Scientist: What is the target?

Colleague: A DUF1971 domain-containing protein from Rhodobacterales, possibly just one domain of it. The binder is a nanobody, numbered sequentially along its chain.

Scientist: The target sequence is MTDMLPKNAVHYATSRFTHETLPDKLRKDHSTKAGVWGLLVVQSGELLLRREDKEDFVITAGEVAVFAPQEVHSIEAMDNVEFEVQFHRQEAPDAA

The starting nanobody is QVQLVESGGGLVQAGGTLKLSCAASGSTSNIEAMAWYRQAPGKQRELVASIIFNGGTYYADSVKGRFTISKDNAENTLYLRMNSLKPEDTAVYYCKAQVFVGGRRELYWGQGTQVTVSS

Modelled complex:
Amino acid sequence: MTDMLPKNAVHYATSRFTHETLPDKLRKDHSTKAGVWGLLVVQSGELLLRREDKEDFVITAGEVAVFAPQEVHSIEAMDNVEFEVQFHRQEAPDAA
Amino acid sequence: QVQLVESGGGLVQAGGTLKLSCAASGSTSNIEAMAWYRQAPGKQRELVASIIFNGGTYYADSVKGRFTISKDNAENTLYLRMNSLKPEDTAVYYCKAQVFVGGRRELYWGQGTQVTVSS
Repeated sequence: MTDMLPKNAVHYATSRFTHETLPDKLRKDHSTKAGVWGLLVVQSGELLLRREDKEDFVITAGEVAVFAPQEVHSIEAMDNVEFEVQFHRQEAPDAA
Repeated sequence: QVQLVESGGGLVQAGGTLKLSCAASGSTSNIEAMAWYRQAPGKQRELVASIIFNGGTYYADSVKGRFTISKDNAENTLYLRMNSLKPEDTAVYYCKAQVFVGGRRELYWGQGTQVTVSS
């Protein structure tokens, strides 16, 4: 299950990927740093989000998923997917 | 627990304009994303445009510059303004909402509204 993105999390970066540019790192178990939330946005096609001890989610165009800080996950592209990850930092003095 | 009702479809000449509405009701405070999809006969359903809770918008290349997605949060209504319509825009247009409820992602679809663009 996805958690909700906290209301005080601040967007600071976006990375865009396609089926062809999806790094091998993202296809393997990995996580974000402490304090960093990811908002996964699928723009076309679909992908499979796997997370430790949770059911797999197939995410299609126009849908989102949230991964929490340090949550282990992996991504499998299922078609000609285009997606982005919007990174958010939860409350930091330097975010201003 | 979310109901979506589309309206605003119809028959329009090429070059014309339509505005679709999708009224959301029920437990709408946790909507994370809303989108318009369309499906033409014999084709796969495809994303047209989406808007996420923080205001980010995304468009299919085929409609970029012609269509505008927006959401009125006070009215819980999603809009799609379609300008410069072409015959290839003919499809049933569906509203979709993604809602986060009790730690779960839930997806809701409207019934669809037909858009027909004649040449």

Where does it sit?

Colleague: Mainly on the target's strands, around Leu39 to Gln43, Val58 to Val64, Glu84 and Gln86, and against its N-terminal loop. All structures and binding effects here are model predictions, not experimental findings. Each step changes the reference, the best nanobody so far.

Scientist: Is p.Phe53Ile + p.Gln98Asn enhancing, neutral or detrimental?

Colleague: Strongly detrimental, by prediction. In the reference, CDR2's Phe53 rests on target Leu5 and Leu39, while CDR3's Gln98 lies against target Val64 and hydrogen-bonds to its backbone. The variant has no reliable placement, and either substitution could be responsible.

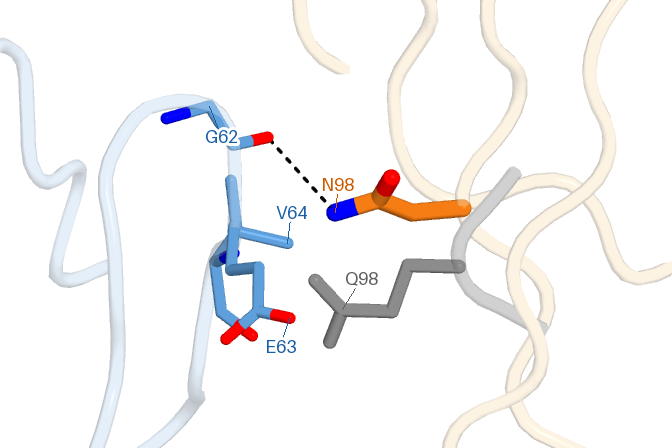
The p.Gln98Asn site by target Gly62, Glu63 and Val64, with the old side chain gray, the new orange and target residues blue. Here and below, any dashes link polar atoms that lie close in one sampled model; some don't hold up in repeat predictions, and the text doesn't count them.

Scientist: How does p.Ile52Val + p.Gln98Asn compare with the reference?

Colleague: Its predicted binding falls far short, again without a dependable pose. CDR2's Ile52 normally covers target Val64. Both substitutions remove a carbon, but suspicion falls on the shared Asn98, which may be too short to reach the target backbone.

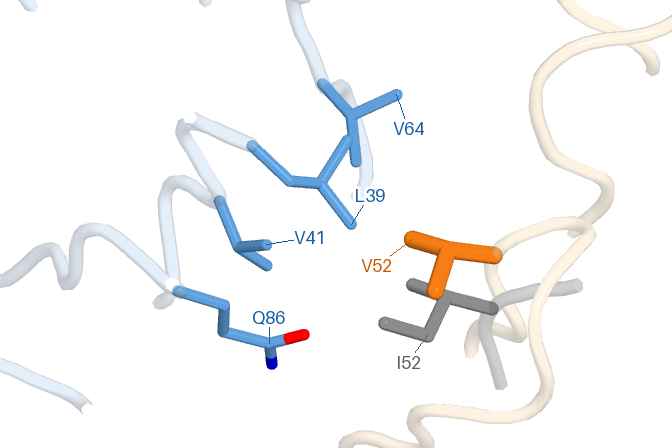
The p.Ile52Val site with target Leu39, Val41, Val64 and Gln86.

Scientist: Would p.Phe53Ile alone bind any differently?

Colleague: Essentially no differently, as modelled. Isoleucine loses target Leu39 and only grazes Leu5, while binder Asn54 gains a hydrogen bond to target His88. The ring seems dispensable here, which further implicates Asn98. We keep the starting design.

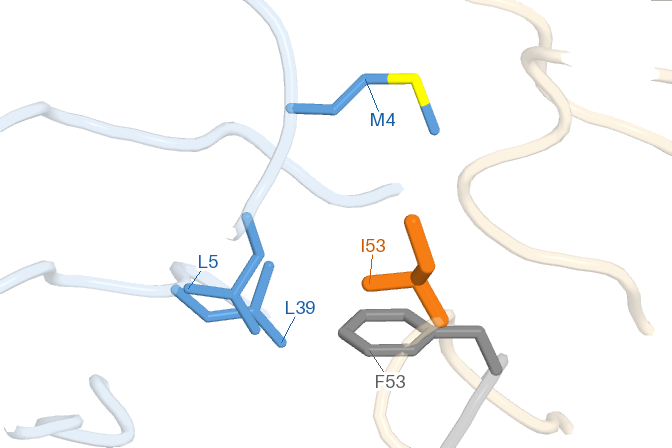
The p.Phe53Ile site with target Met4, Leu5 and Leu39.

Scientist: Does p.Asn54Thr leave binding intact?

Colleague: Yes, it improves predicted binding and becomes the reference. This CDR2 position trades a hydrogen bond to target Gln86 for light contact with Gln86 and Leu39, and binder Ile52 now reaches target Val41. A compact, less polar residue may let the loop settle against that hydrophobic patch.

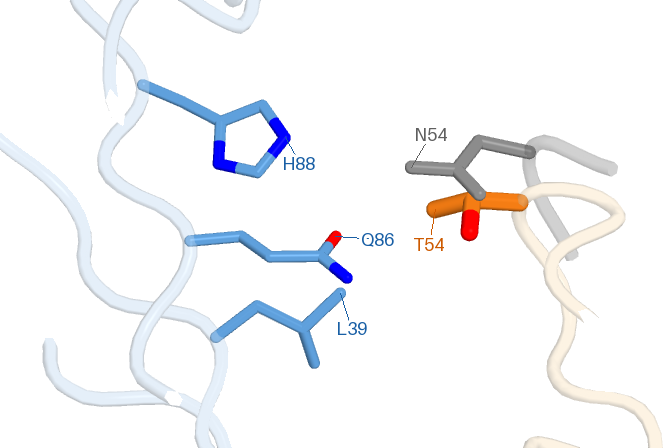
The p.Asn54Thr site with target Leu39, Gln86 and His88.

Scientist: How would you classify p.Gln98Trp + p.Val101Glu?

Colleague: As severely detrimental in the model, with no trustworthy pose. Binder Gln98 fits against target Glu63 and Val64, whereas CDR3's Val101 has no lasting contact. Crowding by tryptophan is plausible, but this pair cannot establish it.

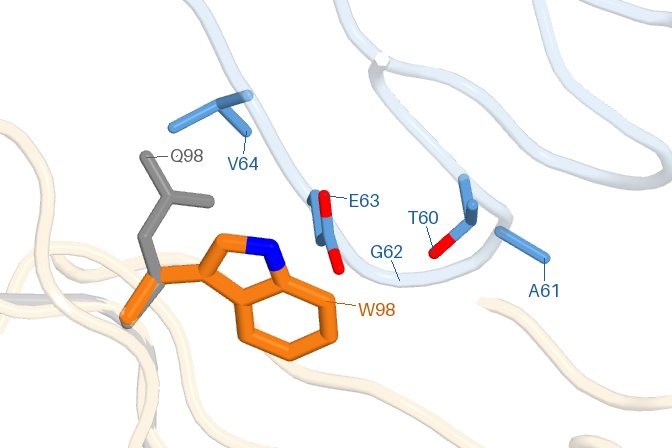
The p.Gln98Trp variant laid onto the earlier pose, with target Thr60 through Val64.

Scientist: Where does p.Ala33Pro + p.Ile52Leu stand against the reference?

Colleague: Below it in predicted affinity. In CDR1, proline keeps alanine's contact with target Val64. Leu52 only brushes target Val41 and Val64, where isoleucine sat firmly, and binder Phe53 loses target Leu39. Looser packing could explain it, as could proline's backbone constraint.

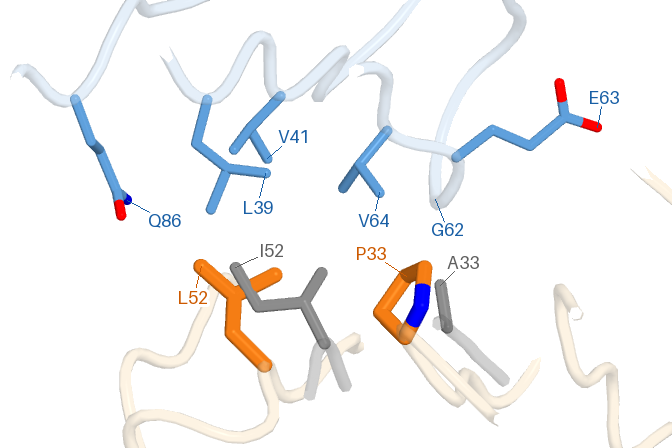
The p.Ala33Pro + p.Ile52Leu sites with target Leu39, Val41, Val64 and Gln86.

Scientist: Would p.Val101Glu + p.Arg105Asn change binding?

Colleague: Yes, it is predicted to bind more strongly, and both substitutions carry forward. In CDR3, Asn105 retains arginine's contact with target Phe57 and hydrogen bond to the Val58 backbone, but gives up the salt bridge to Glu63. Glu101 makes no persistent contact, and binder Phe53 gains target Val64. The salt bridge appears expendable, though the contacts don't clearly explain the gain.

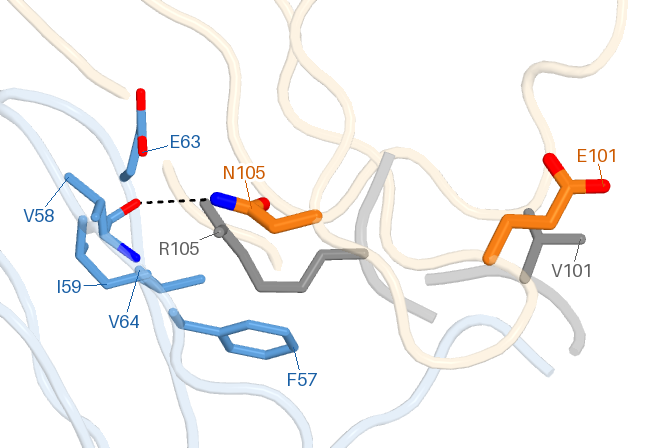
The p.Val101Glu + p.Arg105Asn sites with target Phe57, Val58 and Glu63.

Scientist: Does binding survive p.Gln98Trp alone?

Colleague: No, predicted binding is badly impaired, and no convincing pose emerges. This isolates the tryptophan. Its large ring probably cannot fit where glutamine meets target Glu63 and Val64 while keeping the backbone hydrogen bond.

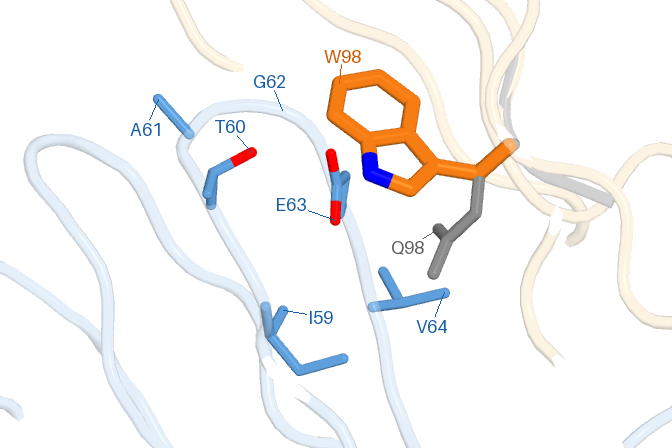
The p.Gln98Trp variant laid onto the earlier pose, with target Ile59 through Val64.

Scientist: What is the effect of p.Ser29Glu + p.Glu32Val + p.Gly56Thr + p.Leu107Ile?

Colleague: Enhancing, by prediction, so all four enter the reference. In CDR1, position 29 loses a faint contact with target Thr2, and Val32 exchanges Thr2 for target Val64 while keeping Met4. CDR2's Thr56 skims target Gln86, and CDR3's Ile107 stays against target Glu63. Replacing a charge with valine beside hydrophobic residues makes sense, but no substitution earns individual credit.

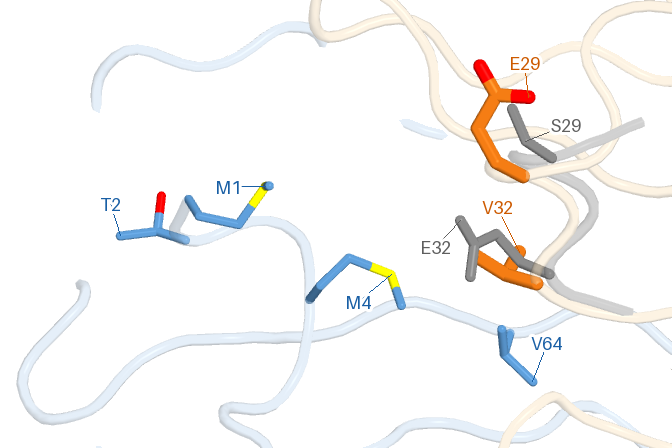
The p.Ser29Glu + p.Glu32Val sites with target Met1, Thr2, Met4 and Val64.

Scientist: How does p.Ile52Thr compare?

Colleague: It falls short of the reference in the model. Threonine still touches target Val41 and Val64, while binder Phe100 in CDR3 leaves target Met4 for Arg51 and Val66. A smaller side chain bearing a hydroxyl probably suits the two valines less well.

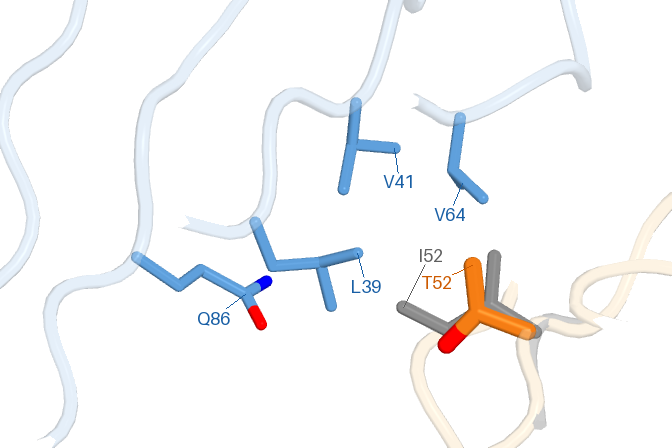
The p.Ile52Thr site with target Leu39, Val41, Val64 and Gln86.

Scientist: Would p.Thr56Tyr make a difference?

Colleague: Yes, stronger binding is predicted, and it becomes the reference. Threonine hardly reached target Gln86, whereas tyrosine lies on target Val41 and hydrogen-bonds to Gln43. A ring tipped with a hydroxyl seems well matched to these neighboring nonpolar and polar residues.

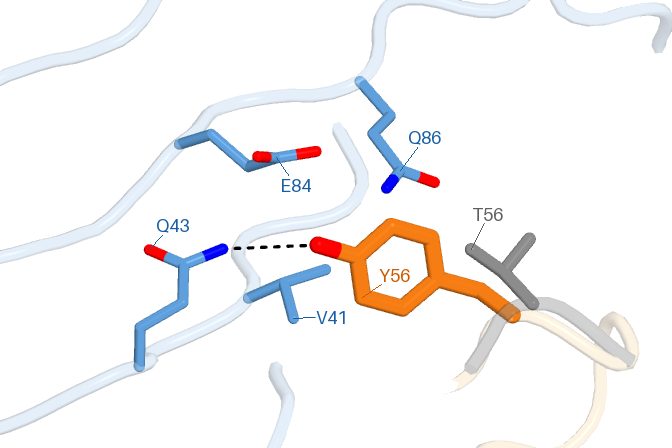
The p.Thr56Tyr site with target Val41, Gln43, Glu84 and Gln86.

Scientist: Does p.Ser50Tyr + p.Thr54Leu + p.Phe100Tyr + p.Asn105Thr preserve binding?

Colleague: No, predicted binding drops sharply. CDR2's Tyr50 keeps target Gly62 and adds Val41 and a hydrogen bond to Gln43, while Leu54 makes only glancing contacts. Tyr100 keeps target Met4 and gains Val66, but loses Asp3, Phe57, Val64 and Ala65. Thr105 drops the bond to the target's Val58 backbone. The CDR3 losses may outweigh the gains.

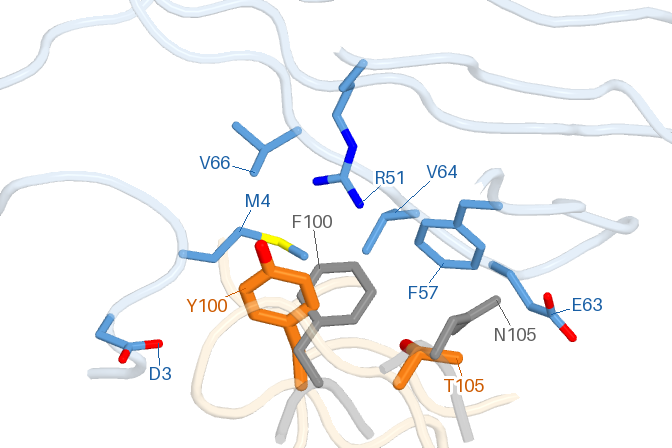
The p.Phe100Tyr + p.Asn105Thr sites with target Asp3, Met4, Phe57, Val64 and Val66.

Scientist: How would you class p.Asn105Trp + p.Ile107Asn?

Colleague: Strongly detrimental, as computed. Trp105 spreads over target Met4, Phe57 and Ala65, bonding to the Val64 backbone instead of Val58. Asn107 replaces packing on target Glu63 with a hydrogen bond. The nanobody shifts, and its Ser50, Tyr56 and Lys96 lose packing contacts, so the new interactions may come at the expense of overall fit.

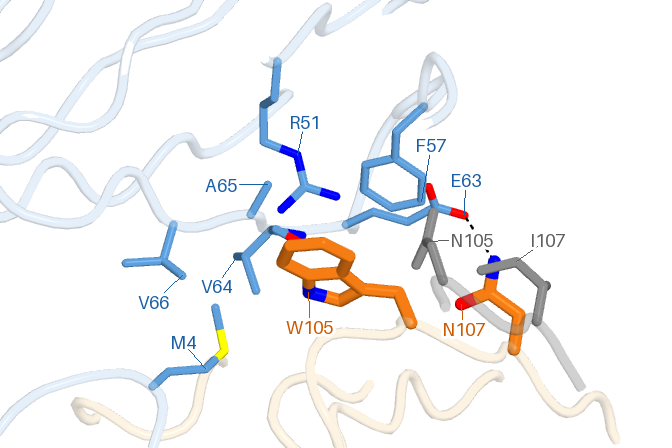
The p.Asn105Trp + p.Ile107Asn sites with target Met4, Phe57, Glu63, Val64 and Ala65.

Scientist: How does p.Ile52Trp + p.Phe53Trp + p.Thr54Trp + p.Arg104Trp measure up?

Colleague: Far below the reference in predicted affinity, with no credible placement. The original CDR2 trio meets target Val64, Met4, Leu5 and Leu39, while CDR3's Arg104 just skirts target Glu55 and Phe57. Three consecutive tryptophans may overcrowd the surface or distort the loop.

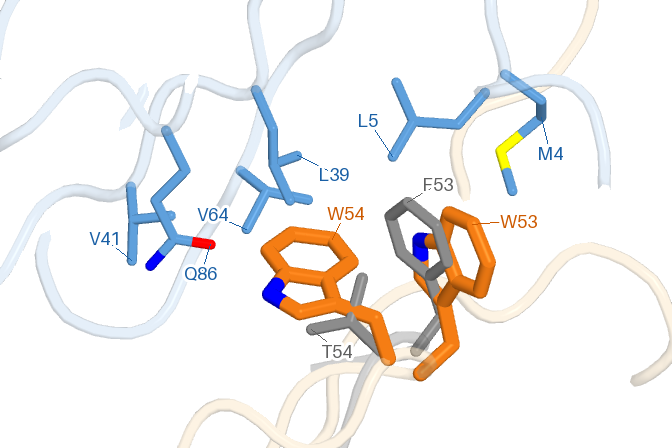
The p.Phe53Trp + p.Thr54Trp sites laid onto the earlier pose, with target Met4, Leu5 and Leu39.

Scientist: Would p.Ile52Met + p.Phe53Met + p.Thr54Trp + p.Tyr56Ser bind differently?

Colleague: Yes, more weakly, the model suggests. Met52 keeps target Val64, but Met53 holds only target Met4, with Trp54 now covering Met4, Leu5, Leu39 and Val66. Ser56 gives up target Val41 and Gln43 for a hydrogen bond to Gln86, and binder Tyr58 picks up target Val41 and Glu84. Losing Tyr56 plausibly contributes, given its earlier benefit.

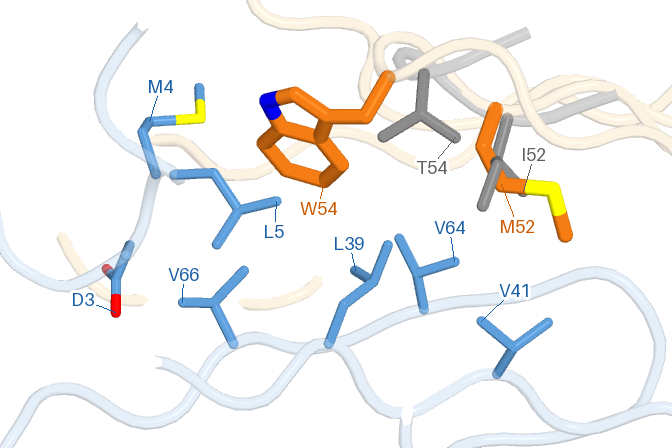
The p.Ile52Met + p.Thr54Trp sites with target Met4, Leu5, Leu39, Val64 and Val66.

Scientist: Does p.Lys96Arg leave binding intact?

Colleague: No, it impairs predicted binding. At the base of CDR3, arginine keeps lysine's salt bridge to target Glu63 and bond to the Ala61 backbone, adding hydrogen bonds to Thr60 and the Gly62 backbone. Binder Phe100 loses target Met4, so the larger group may nudge the loop, but the contacts don't settle the cause.

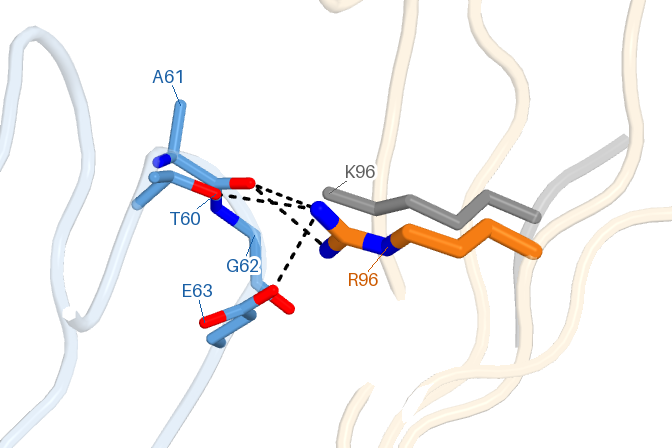
The p.Lys96Arg site with target Thr60, Ala61, Gly62 and Glu63.

Scientist: Is p.Gln98Glu enhancing, neutral or detrimental?

Colleague: Heavily detrimental, by prediction. Glutamate retains glutamine's contacts, including the bond to the target's Val64 backbone, and adds Phe57. However, it places a negative charge against target Glu63. Repulsion may explain why binder Phe100 loses target Met4 and Val64, and binder Tyr56 loses target Val41.

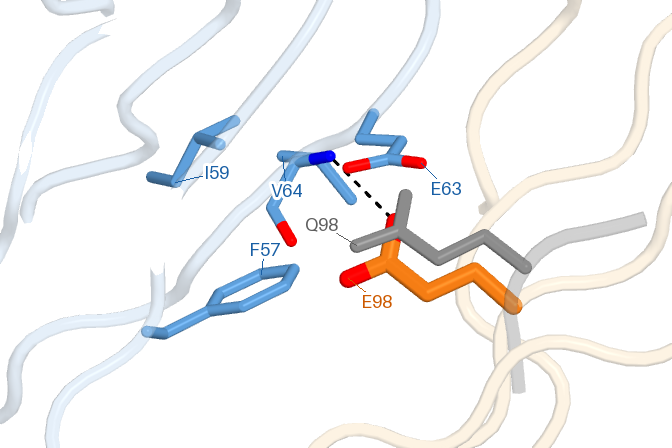
The p.Gln98Glu site with target Phe57, Ile59, Glu63 and Val64.

Scientist: How does p.Ile52Leu + p.Tyr56Phe + p.Phe100Tyr + p.Ile107Phe compare?

Colleague: It trails the reference in predicted affinity. Leu52 adds target Val41 and Phe107 adds target Phe57, but Phe56 cannot hydrogen-bond to target Gln43. Tyr100 keeps target Met4 while swapping its other packing for Val66 and bonds to Thr2 and Arg51. The pose moves, and binder Lys96 and Asn105 lose their bonds to the target backbone, which may outweigh the additions.

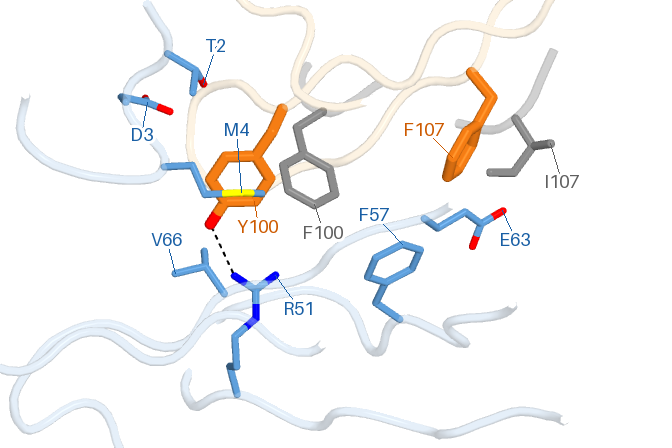
The p.Phe100Tyr + p.Ile107Phe sites with target Thr2, Met4, Arg51, Phe57, Glu63 and Val66.

Scientist: Which design is best overall?

Colleague: The reference from the p.Thr56Tyr step. Relative to the start, it carries p.Ser29Glu + p.Glu32Val + p.Asn54Thr + p.Gly56Tyr + p.Val101Glu + p.Arg105Asn + p.Leu107Ile. Its predicted binding is far better, with a confidently modelled interface.

Its sequence is QVQLVESGGGLVQAGGTLKLSCAASGSTENIVAMAWYRQAPGKQRELVASIIFTGYTYYADSVKGRFTISKDNAENTLYLRMNSLKPEDTAVYYCKAQVFEGGRNEIYWGQGTQVTVSS

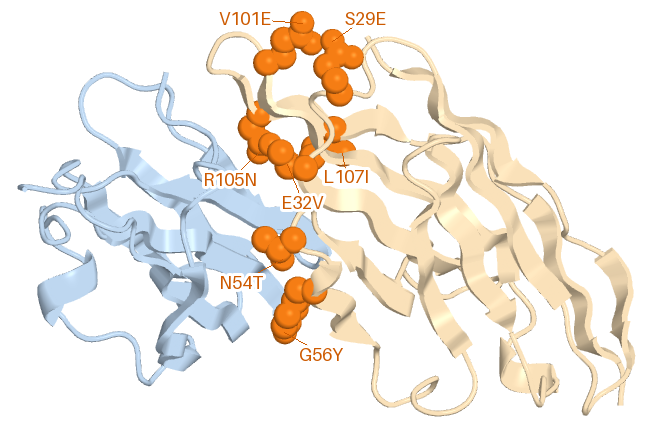
The final complex, with the target pale blue, the binder pale orange and side chains differing from the start as orange spheres.

Scientist: What does this target want from a binder?

Colleague: The predictions favor hydrogen bonds to its backbone, flanked by well-fitted hydrophobic packing. Binder Gln98 looks especially sensitive: bonding to target Val64 beside Glu63 seems to need a slim, neutral side chain of that length. Binder Lys96 pairs with target Glu63 and joins framework Tyr37 in bonding to the target's Ala61 backbone, while binder Asn105 bonds to that of Val58.

For packing, they favor binder Ile52 on target Val64, a compact threonine at 54, and Tyr56 spanning target Val41 and Gln43. The best design also covers target Met4 and Val64 with Val32 and Phe100, though neither is varied alone. Position 53 accepts isoleucine as well as phenylalanine, at least in the starting design.

The predictions disfavor tryptophan, glutamate and probably asparagine at binder position 98, threonine at 52 and arginine at 96. They also discourage adding several bulky residues together, or gaining contacts at the cost of the existing backbone hydrogen bonds.